# Shaping a nanobody against a DUF6922 protein

The target is a DUF6922 domain-containing protein from the Microgenomates group: MPAQLPAFMQSCLWSYDISKIDPQKDQYLIITQALSFGTQEQINWVVSHYSPDEIQKVVSHPQRGMWQRGALSKWLNNFGIMLDPLEYESAIRDLNPRLKLATAYLQRRGIL

Starting nanobody, numbered sequentially along its chain: EVQLVESGGGLVQAGGSLRLSCVASGITLSNGKSAWYRQPPGNERDWVATILGLFGVYADSVKGRFTVSRDNAKNTLYLQMNSLEPEDTATYYCWDYKSDIWGQGTLVTVSS

Modelled complex:
């Protein structure tokens, strides 16, 4: 594991100065941002530098509001992971989280 | 006992294709990280491709020509090699991250 992220990782970590990011300590953030918003090259870097367990842990326990729907679905499918619908919908980046959570709850209950 | 057994190597003309197989026993390859490496005659072992779940990453020298894949029902890792060049001549090894086990290798010879 290099001491610093390569410069090309900056664009998927737009809110951060990557010279201040620790690739080991901040792995959860890095994996999330790259898999959700990254280019092919940024995803390749993550796949090459983190263990399968480290990557699967992030995908299995997605942070609230951190994921694009298409990206999260792709990586869940890649690992054959099934999430509770409420957990899944809570992870999706959205401007209206109350509606999103209510919809996931009703789907979980079989109402929708 | 954990084993990886490569097969599918042989003599092929430049521009030809080969499909290598790596059959795993004693472990399940699905959802994991596995790789292909190659050792050209008289040289060090070089990384060729990695698969994580269904996602493949490739060395620059083989991008666009080689495809790594896995058949979960057969617990088998594949390397499809197209547009082969004499520089691709090597013994090809599969490796599995979780078990840290190497296969015995399969020889690929590409003639001009």
């Amino acid at each position: 594991m290099p001491a610093q992220l390569p410069a090309f990782m900056q664009s998927c970590l737009w809110s951060y100065d990557i010279s201040k990011i620790d690739p080991q300590k901040d792995q959860y953030l890095i994996i999330t941002q790259a898999l959700s918003f990254g280019t092919q090259e940024q995803i390749n870097w993550v796949v090459s530098h983190y263990s399968p367990d480290e990557i699967q842990k992030v995908v299995s326990h997605p942070q609230r509001g951190m994921w694009q729907r298409g990206a999260l679905s792709k990586w869940l499918n890649n690992f054959g992971i099934m999430l509770d619908p409420l957990e899944y919908e809570s992870a999706i980046r959205d401007l209206n989280p109350r509606l999103k959570l209510a919809t996931a709850y009703l789907q979980r209950r079989g109402i929708l | 006992e954990v084993q990886l057994v490569e097969s599918g190597g042989g003599l092929v003309q430049a521009g030809g294709s080969l499909r290598l197989s790596c059959v795993a026993s004693g472990i399940t390859l699905s959802n994991g990280k596995s790789a292909w490496y190659r050792q050209p005659p008289g040289n060090e072992r070089d990384w060729v491709a990695t698969i994580l779940g269904l996602f493949g990453v490739y060395a620059d020298s083989v991008k666009g020509r080689f495809t790594v894949s896995r058949d979960n029902a057969k617990n088998t890792l594949y390397l499809q090699m197209n547009s082969l060049e004499p520089e691709d001549t090597a013994t090809y090894y599969c490796w599995d991250y979780k078990s840290d086990i190497w296969g015995q290798g399969t020889l690929v010879t590409v003639s001009s």

All structures and effects on binding described here come from computer predictions, not from laboratory measurements.

## 1. Leu54 to Lys and Phe55 to Met

In the binder's CDR2 loop, Leu54 rests against target Asn78, while Phe55 covers target Ile43, Val47 and Trp75. What happens when they become Lys and Met?

Prediction: The variant is a poorer predicted binder than its parent, the starting design, and cannot be placed reliably on the target. Losing a ring from a hydrophobic patch may be responsible, but the two mutations are not separated here.

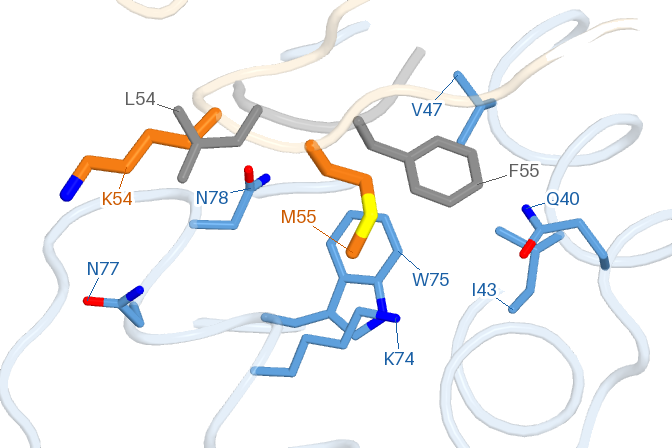
Leu54 to Lys and Phe55 to Met near target Ile43, Val47, Trp75 and Asn78, with old side chains gray, new ones orange and target residues blue. Throughout, dashed lines are the polar contacts of just the one model drawn; the text goes by what most predictions agree on, which may be fewer bonds.

## 2. Val57 to Ala and Tyr97 to Phe

Binder Val57, in CDR2, touches target Asn44 and Val47, and binder Tyr97, in CDR3, lies against target Ser51 and Pro52. What does trimming them to Ala and Phe do?

Prediction: A weaker binder is expected, with an uncertain position on the target. Either the smaller hydrophobic surface or the missing hydroxyl could be the cause.

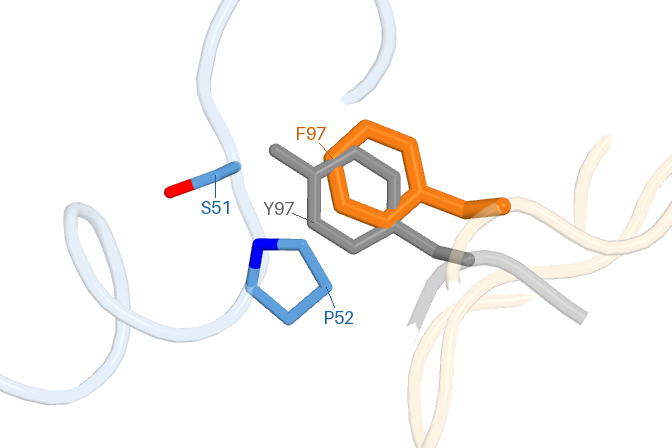
Tyr97 to Phe beside target Ser51 and Pro52.

## 3. Gly53 to Glu and Gly56 to Asp

In CDR2, Gly53 only grazes target Asn78 and Phe79, and binder Gly56 has no consistent partner. How do acidic side chains fare here?

Prediction: This is a far poorer predicted binder, and no dependable arrangement emerges. The charges may be costly to bury, or the loop may need a backbone shape that favors glycine.

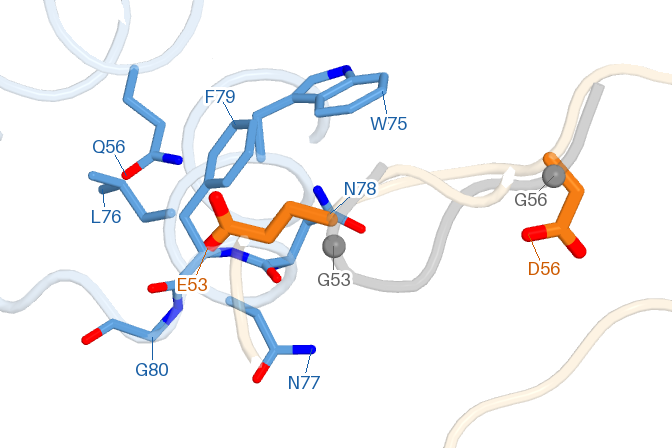
Gly53 to Glu and Gly56 to Asp, overlaid on the parent's pose near target Trp75, Asn78 and Phe79.

## 4. Tyr97 to Ser

The ring of binder Tyr97 meets target Ser51 and Pro52. What follows from Ser, which has a hydroxyl but no ring?

Prediction: The variant is expected to be a weaker binder, and its placement is unclear. Aromatic rings often stack well on proline, which a small polar side chain probably cannot make up for.

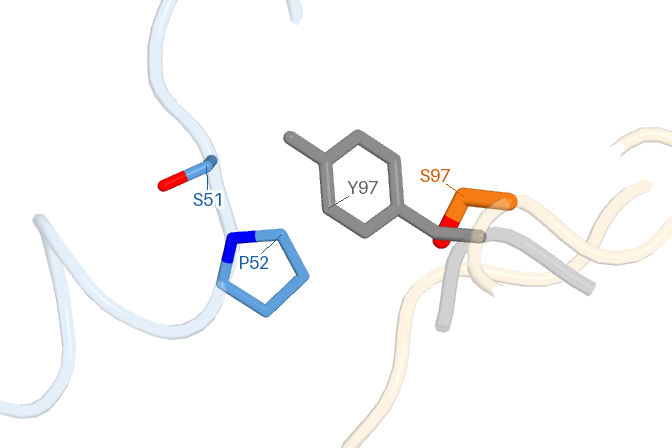
Tyr97 to Ser beside target Ser51 and Pro52.

## 5. Phe55 to Leu

Binder Phe55 sits on target Ile43, Val47 and Trp75. How does Leu, also hydrophobic but smaller, compare?

Prediction: Leu makes a poorer predicted binder, with no trustworthy pose. Hydrophobicity alone seems insufficient, so the ring's reach or flat face may matter.

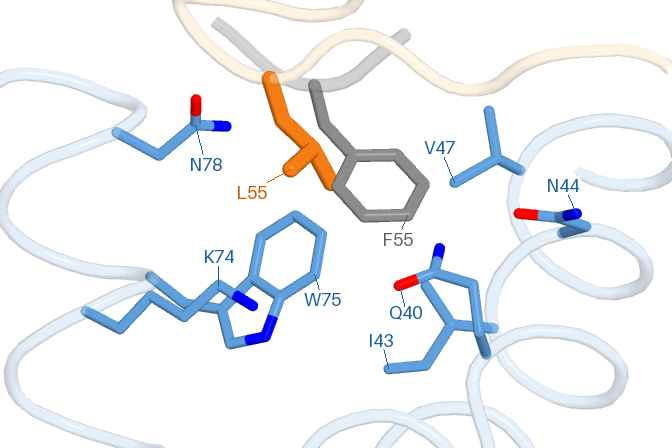
Phe55 to Leu near target Ile43, Val47, Trp75 and Asn78.

## 6. Asn31 to Ser

In CDR1, Asn31 hydrogen-bonds through its backbone to target Gln56. Does shortening it to Ser matter?

Prediction: Predicted binding is about the same. Ser keeps the bond, as makes sense for a contact that does not use the side chain. The starting design remains the parent.

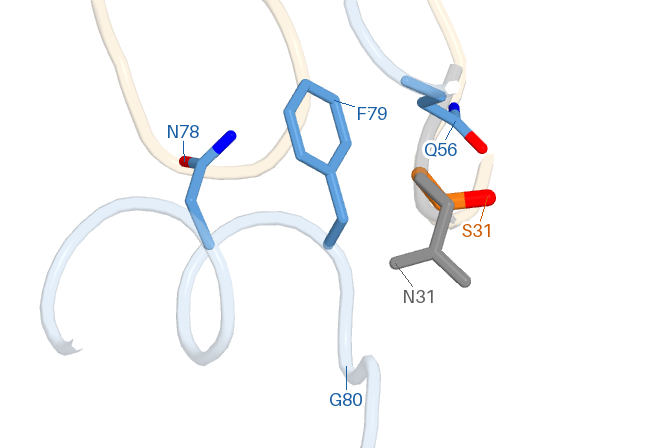
Asn31 to Ser near target Gln56, Asn78 and Phe79.

## 7. Gly53 to Ala and Val57 to Phe

Binder Gly53 hardly reaches target Asn78 and Phe79, while binder Val57 contacts target Asn44 and Val47. What comes of enlarging them to Ala and Phe?

Prediction: The variant is a far better predicted binder and becomes the parent. Ala53 now nestles against target Asn78 and Phe79, and Phe57 covers target Ile43, Val47 and Trp75. Binder Phe55 trades target Ile43 and Val47 for Lys74 and Asn78, while binder Leu52 gains target Trp75. Fuller coverage of these helices probably explains the gain, though neither mutation can be credited alone.

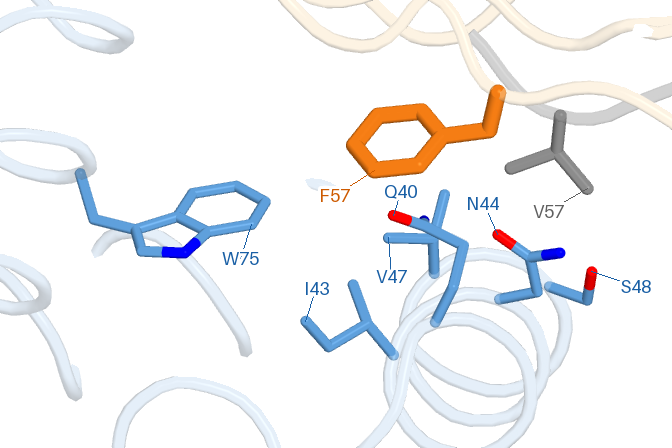
Val57 to Phe near target Ile43, Asn44, Val47 and Trp75.

## 8. Leu52 to Ser and Phe55 to Thr

Leu52 of CDR2 lies among target Val47, Pro52, Ile55, Trp75 and Phe79, and binder Phe55 touches target Lys74, Trp75 and Asn78. What if both become small and polar?

Prediction: A much weaker binder is expected, without a reliable pose. Ser and Thr probably leave hydrophobic surface uncovered, although each one's share of the loss is unknown.

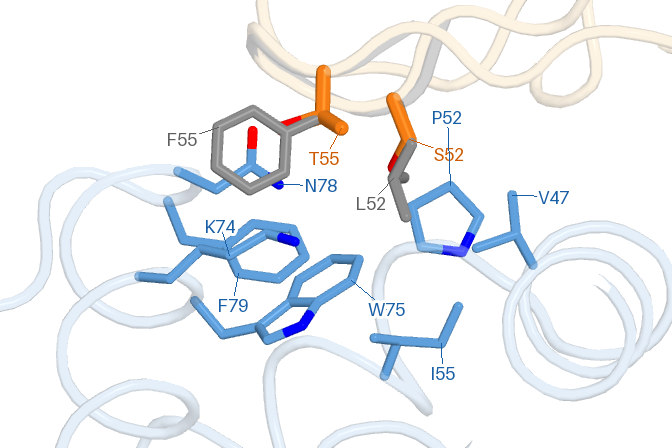
Leu52 to Ser and Phe55 to Thr, overlaid on the parent's pose near target Val47, Ile55, Trp75 and Phe79.

## 9. Gly32 to Leu

Gly32, in CDR1, makes no regular contact with the target. What does a Leu side chain do here?

Prediction: The result is a poorer predicted binder, even though Leu32 reaches target Pro52 and binder Thr50 picks up target Val47. These contacts do not explain the loss. Perhaps the loop depends on glycine's flexibility.

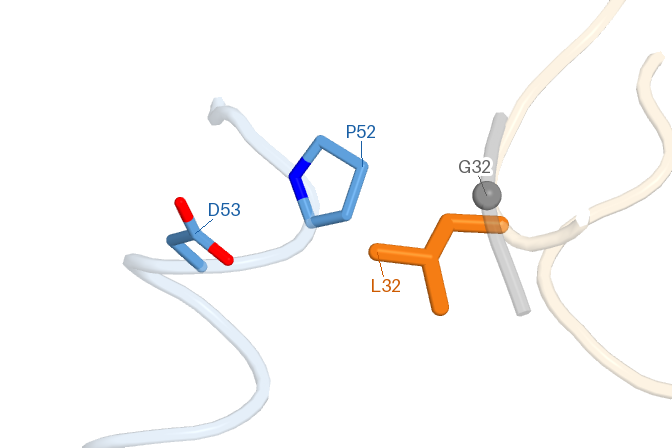
Gly32 to Leu near target Pro52 and Asp53.

## 10. Leu54 to Lys

Binder Leu54 leans on target Asn78 and hydrogen-bonds to it through the binder backbone. How does Lys fare as the only mutation?

Prediction: Expected binding is essentially unchanged, so the parent stays. Lys keeps those contacts and adds a hydrogen bond to the backbone of target Asn77. This points toward Phe55 to Met as the problem in variant 1, although the parent was different then.

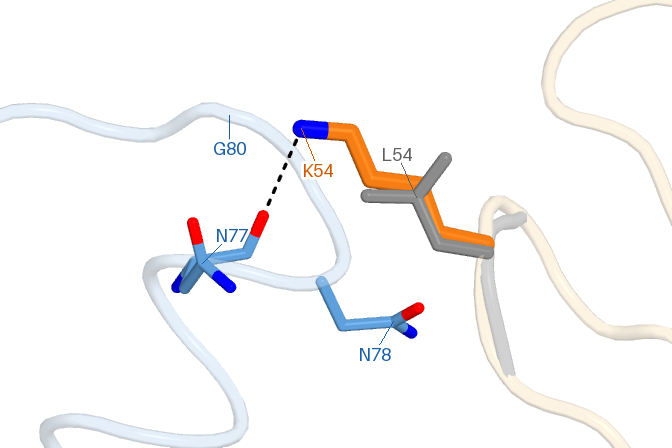
Leu54 to Lys near target Asn77, Asn78 and Gly80.

## 11. Tyr97 to Leu

Binder Tyr97 still rests on target Ser51 and Pro52. What happens with a branched hydrophobic side chain in place of the ring?

Prediction: This variant is expected to be a far weaker binder, and its docking is uncertain. Together with the Ser result, this suggests that the site prefers a broad aromatic face.

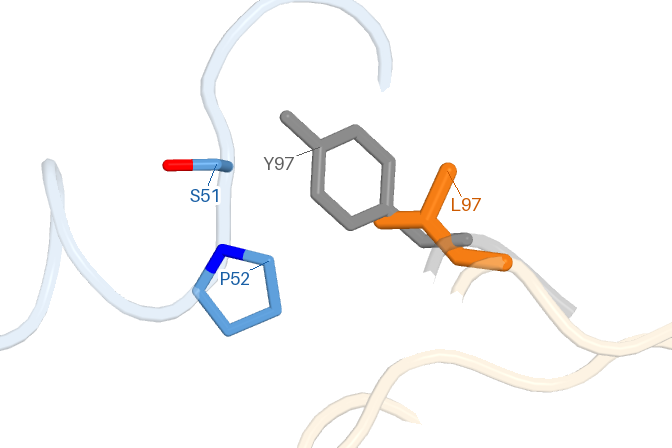
Tyr97 to Leu beside target Ser51 and Pro52.

## 12. Phe55 to Tyr

Binder Phe55 lies against target Lys74, Trp75 and Asn78. What does adding a hydroxyl to its ring do?

Prediction: Tyr gives a better predicted binder and is carried forward. It hydrogen-bonds to target Asn77 and the backbone of target Lys74, keeping its contacts with Lys74 and Asn78 but not Trp75. Binder Thr50 also gains target Val47. Unlike Leu, Met or Thr, Tyr combines a ring with a polar tip, which plausibly suits the edge of a hydrophobic patch.

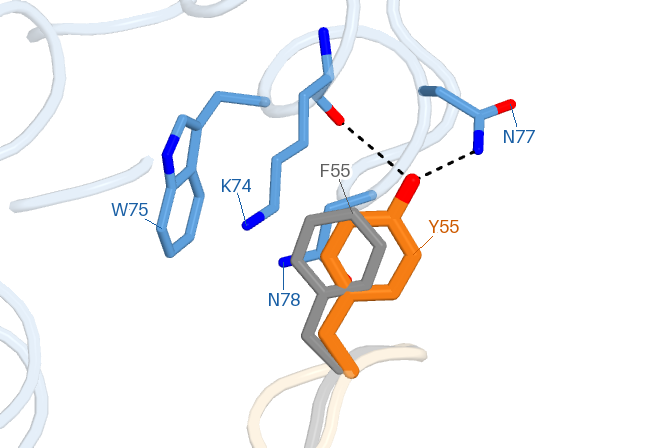
Phe55 to Tyr near target Lys74, Trp75, Asn77 and Asn78.

## 13. Gly32 to Leu with Tyr55 present

In the new parent, binder Gly32 still lacks a stable target partner. Does Leu behave differently in this setting?

Prediction: Again a weaker binder is expected. Leu32 finds no lasting contact, while neighboring Lys33 adds a hydrogen bond to the backbone of target Ser48. The repeated loss suggests a cost within the loop that the contacts do not reveal.

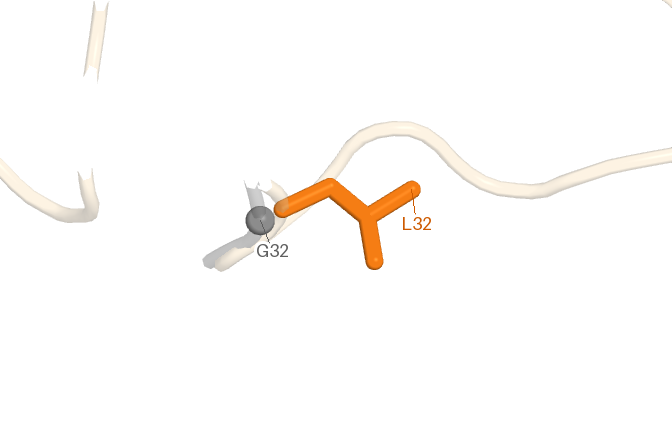
Gly32 to Leu, with no target residue near enough to be drawn.

## 14. Tyr97 to Trp

Binder Tyr97 faces target Ser51 and Pro52. How does the larger ring system of Trp compare?

Prediction: Variant and parent are comparable predicted binders, and Tyr is retained. Trp touches the same residues, while binder Lys33 gains contact with target Val47 and a hydrogen bond to the backbone of target Ser48. An aromatic face appears to be what counts, with no clear reward for extra size.

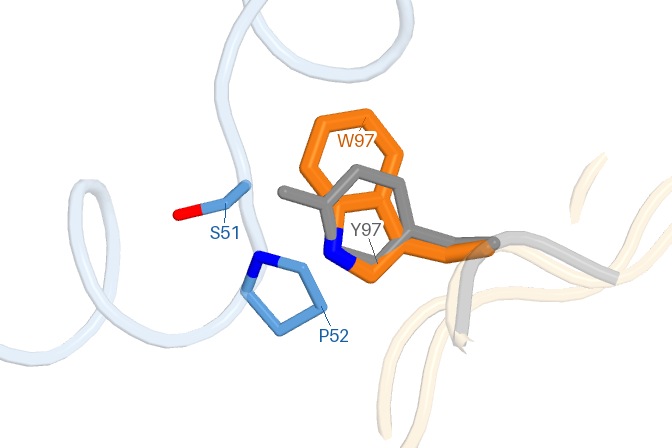
Tyr97 to Trp beside target Ser51 and Pro52.

## 15. Tyr58 to Asp

Tyr58, in CDR2, uses its backbone to hydrogen-bond to target Asn44. What follows from replacing it with a short acidic residue?

Prediction: The variant is expected to be a stronger binder and takes over as the parent. Asp58 itself has no persistent target contact. Binder Lys33, Leu52 and Tyr55 gain target Val47, Ile55 and Ile43, respectively, while binder Trp47, Thr50 and Leu52 lose target Asn44, Val47 and Trp75. The benefit may be indirect, arising from how the loop settles.

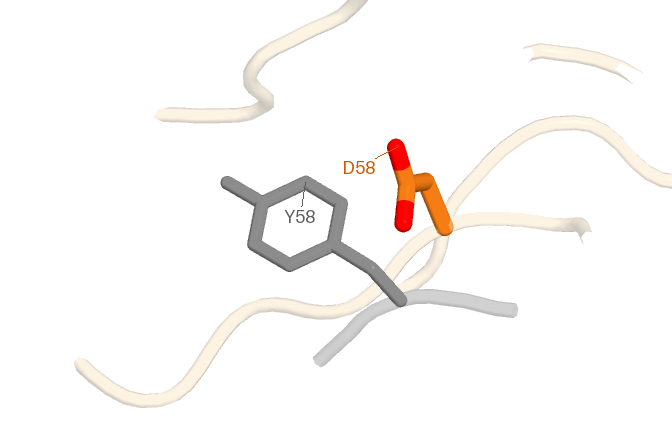
Tyr58 to Asp, with no target residue near enough to be drawn.

## 16. Leu54 to Ile

Binder Leu54 touches target Asn78 and bonds to it through its own backbone. Does moving the side chain's branch point make a difference?

Prediction: Modelled binding stays about level, and the parent is kept. Ile makes the same contacts. As with Lys, the backbone bond seems to matter more than the exact side chain.

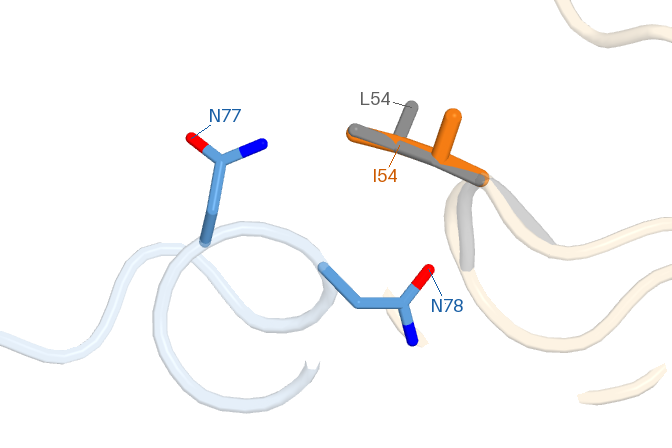
Leu54 to Ile near target Asn77 and Asn78.

## 17. Ala53 to His and Leu54 to Tyr

Binder Ala53 fits against target Asn78 and Phe79, with binder Leu54 also on Asn78. What happens when both carry rings?

Prediction: The pair makes a poorer predicted binder. His53 keeps Ala's partners and adds a hydrogen bond to the backbone of target Asn78. Tyr54 retains its backbone bond but no longer lies against that residue. Crowding at 53 or lost packing at 54 could be responsible.

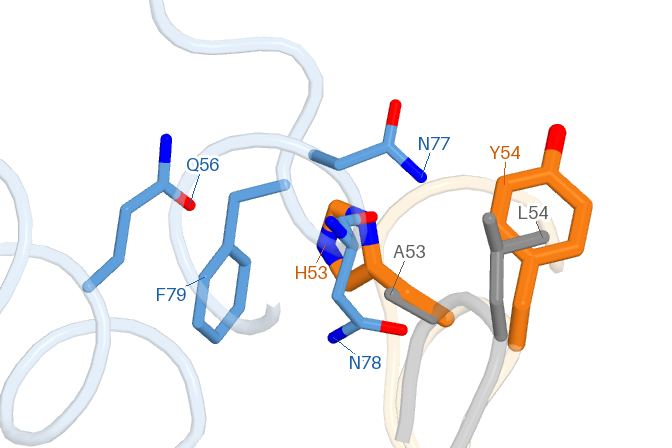
Ala53 to His and Leu54 to Tyr near target Gln56, Asn77, Asn78 and Phe79.

## 18. Gly32 to Lys

Binder Gly32 now just brushes target Pro52. With target Asp53 nearby, what does a positively charged Lys do?

Prediction: A weaker binder is expected. Lys32 forms no salt bridge or other consistent target contact, and binder Lys33 loses its packing against target Val47. As with Leu, a large side chain may disturb the loop.

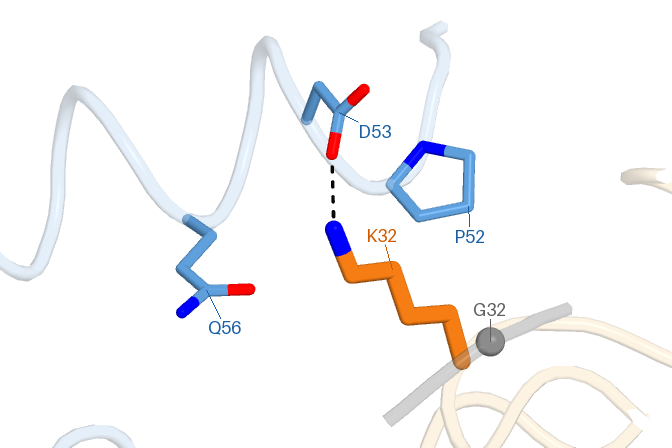
Gly32 to Lys near target Pro52, Asp53 and Gln56.

## What this target wants from a binder

The best design is variant 15, a far better predicted binder than the start, with a confidently modelled interface. It carries Gly53 to Ala, Phe55 to Tyr, Val57 to Phe and Tyr58 to Asp.

Final sequence: EVQLVESGGGLVQAGGSLRLSCVASGITLSNGKSAWYRQPPGNERDWVATILALYGFDADSVKGRFTVSRDNAKNTLYLQMNSLEPEDTATYYCWDYKSDIWGQGTLVTVSS

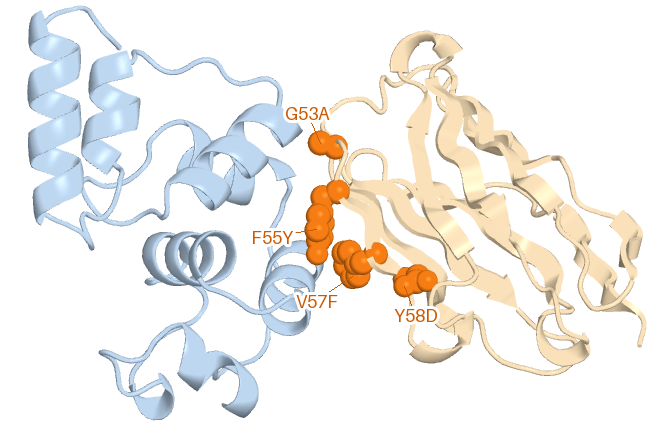
The final complex, with the target pale blue, the binder pale orange and side chains that differ from the start as orange spheres.

The predictions favor a CDR2 that covers the hydrophobic surface of the target's helices. In the final model, binder Leu52 sits among target Val47, Pro52, Ile55 and Phe79, and the small binder Ala53 meets target Asn78 and Phe79. The backbones of binder residues 52, 54 and 55 hydrogen-bond to target Asn78, and position 54 accepts Leu, Ile or Lys.

Aromatic side chains are favored at binder positions 55 and 97, and probably at 57, where Phe arrives together with Ala53. Tyr55 ends up on target Ile43, Val47 and Trp75 with a hydrogen bond to target Asn44. These partners differ from those in variant 12, so its exact placement is less certain than its predicted benefit. Phe57 contacts target Asn44 and Val47, and either Tyr or Trp at 97 covers target Ser51 and Pro52.

In CDR1, Lys33 hydrogen-bonds to the backbones of target Val47 and Tyr50, and binder Asn31 now engages target Phe79, though no variant tests whether Lys33 is required. Asp is favored over Tyr at binder position 58, apparently indirectly.

The predictions argue against large side chains at binder Gly32 and against removing the rings at 55 or 97. As pairs, they also disfavor small polar residues at 52 and 55, acids at 53 and 56, and rings at 53 and 54.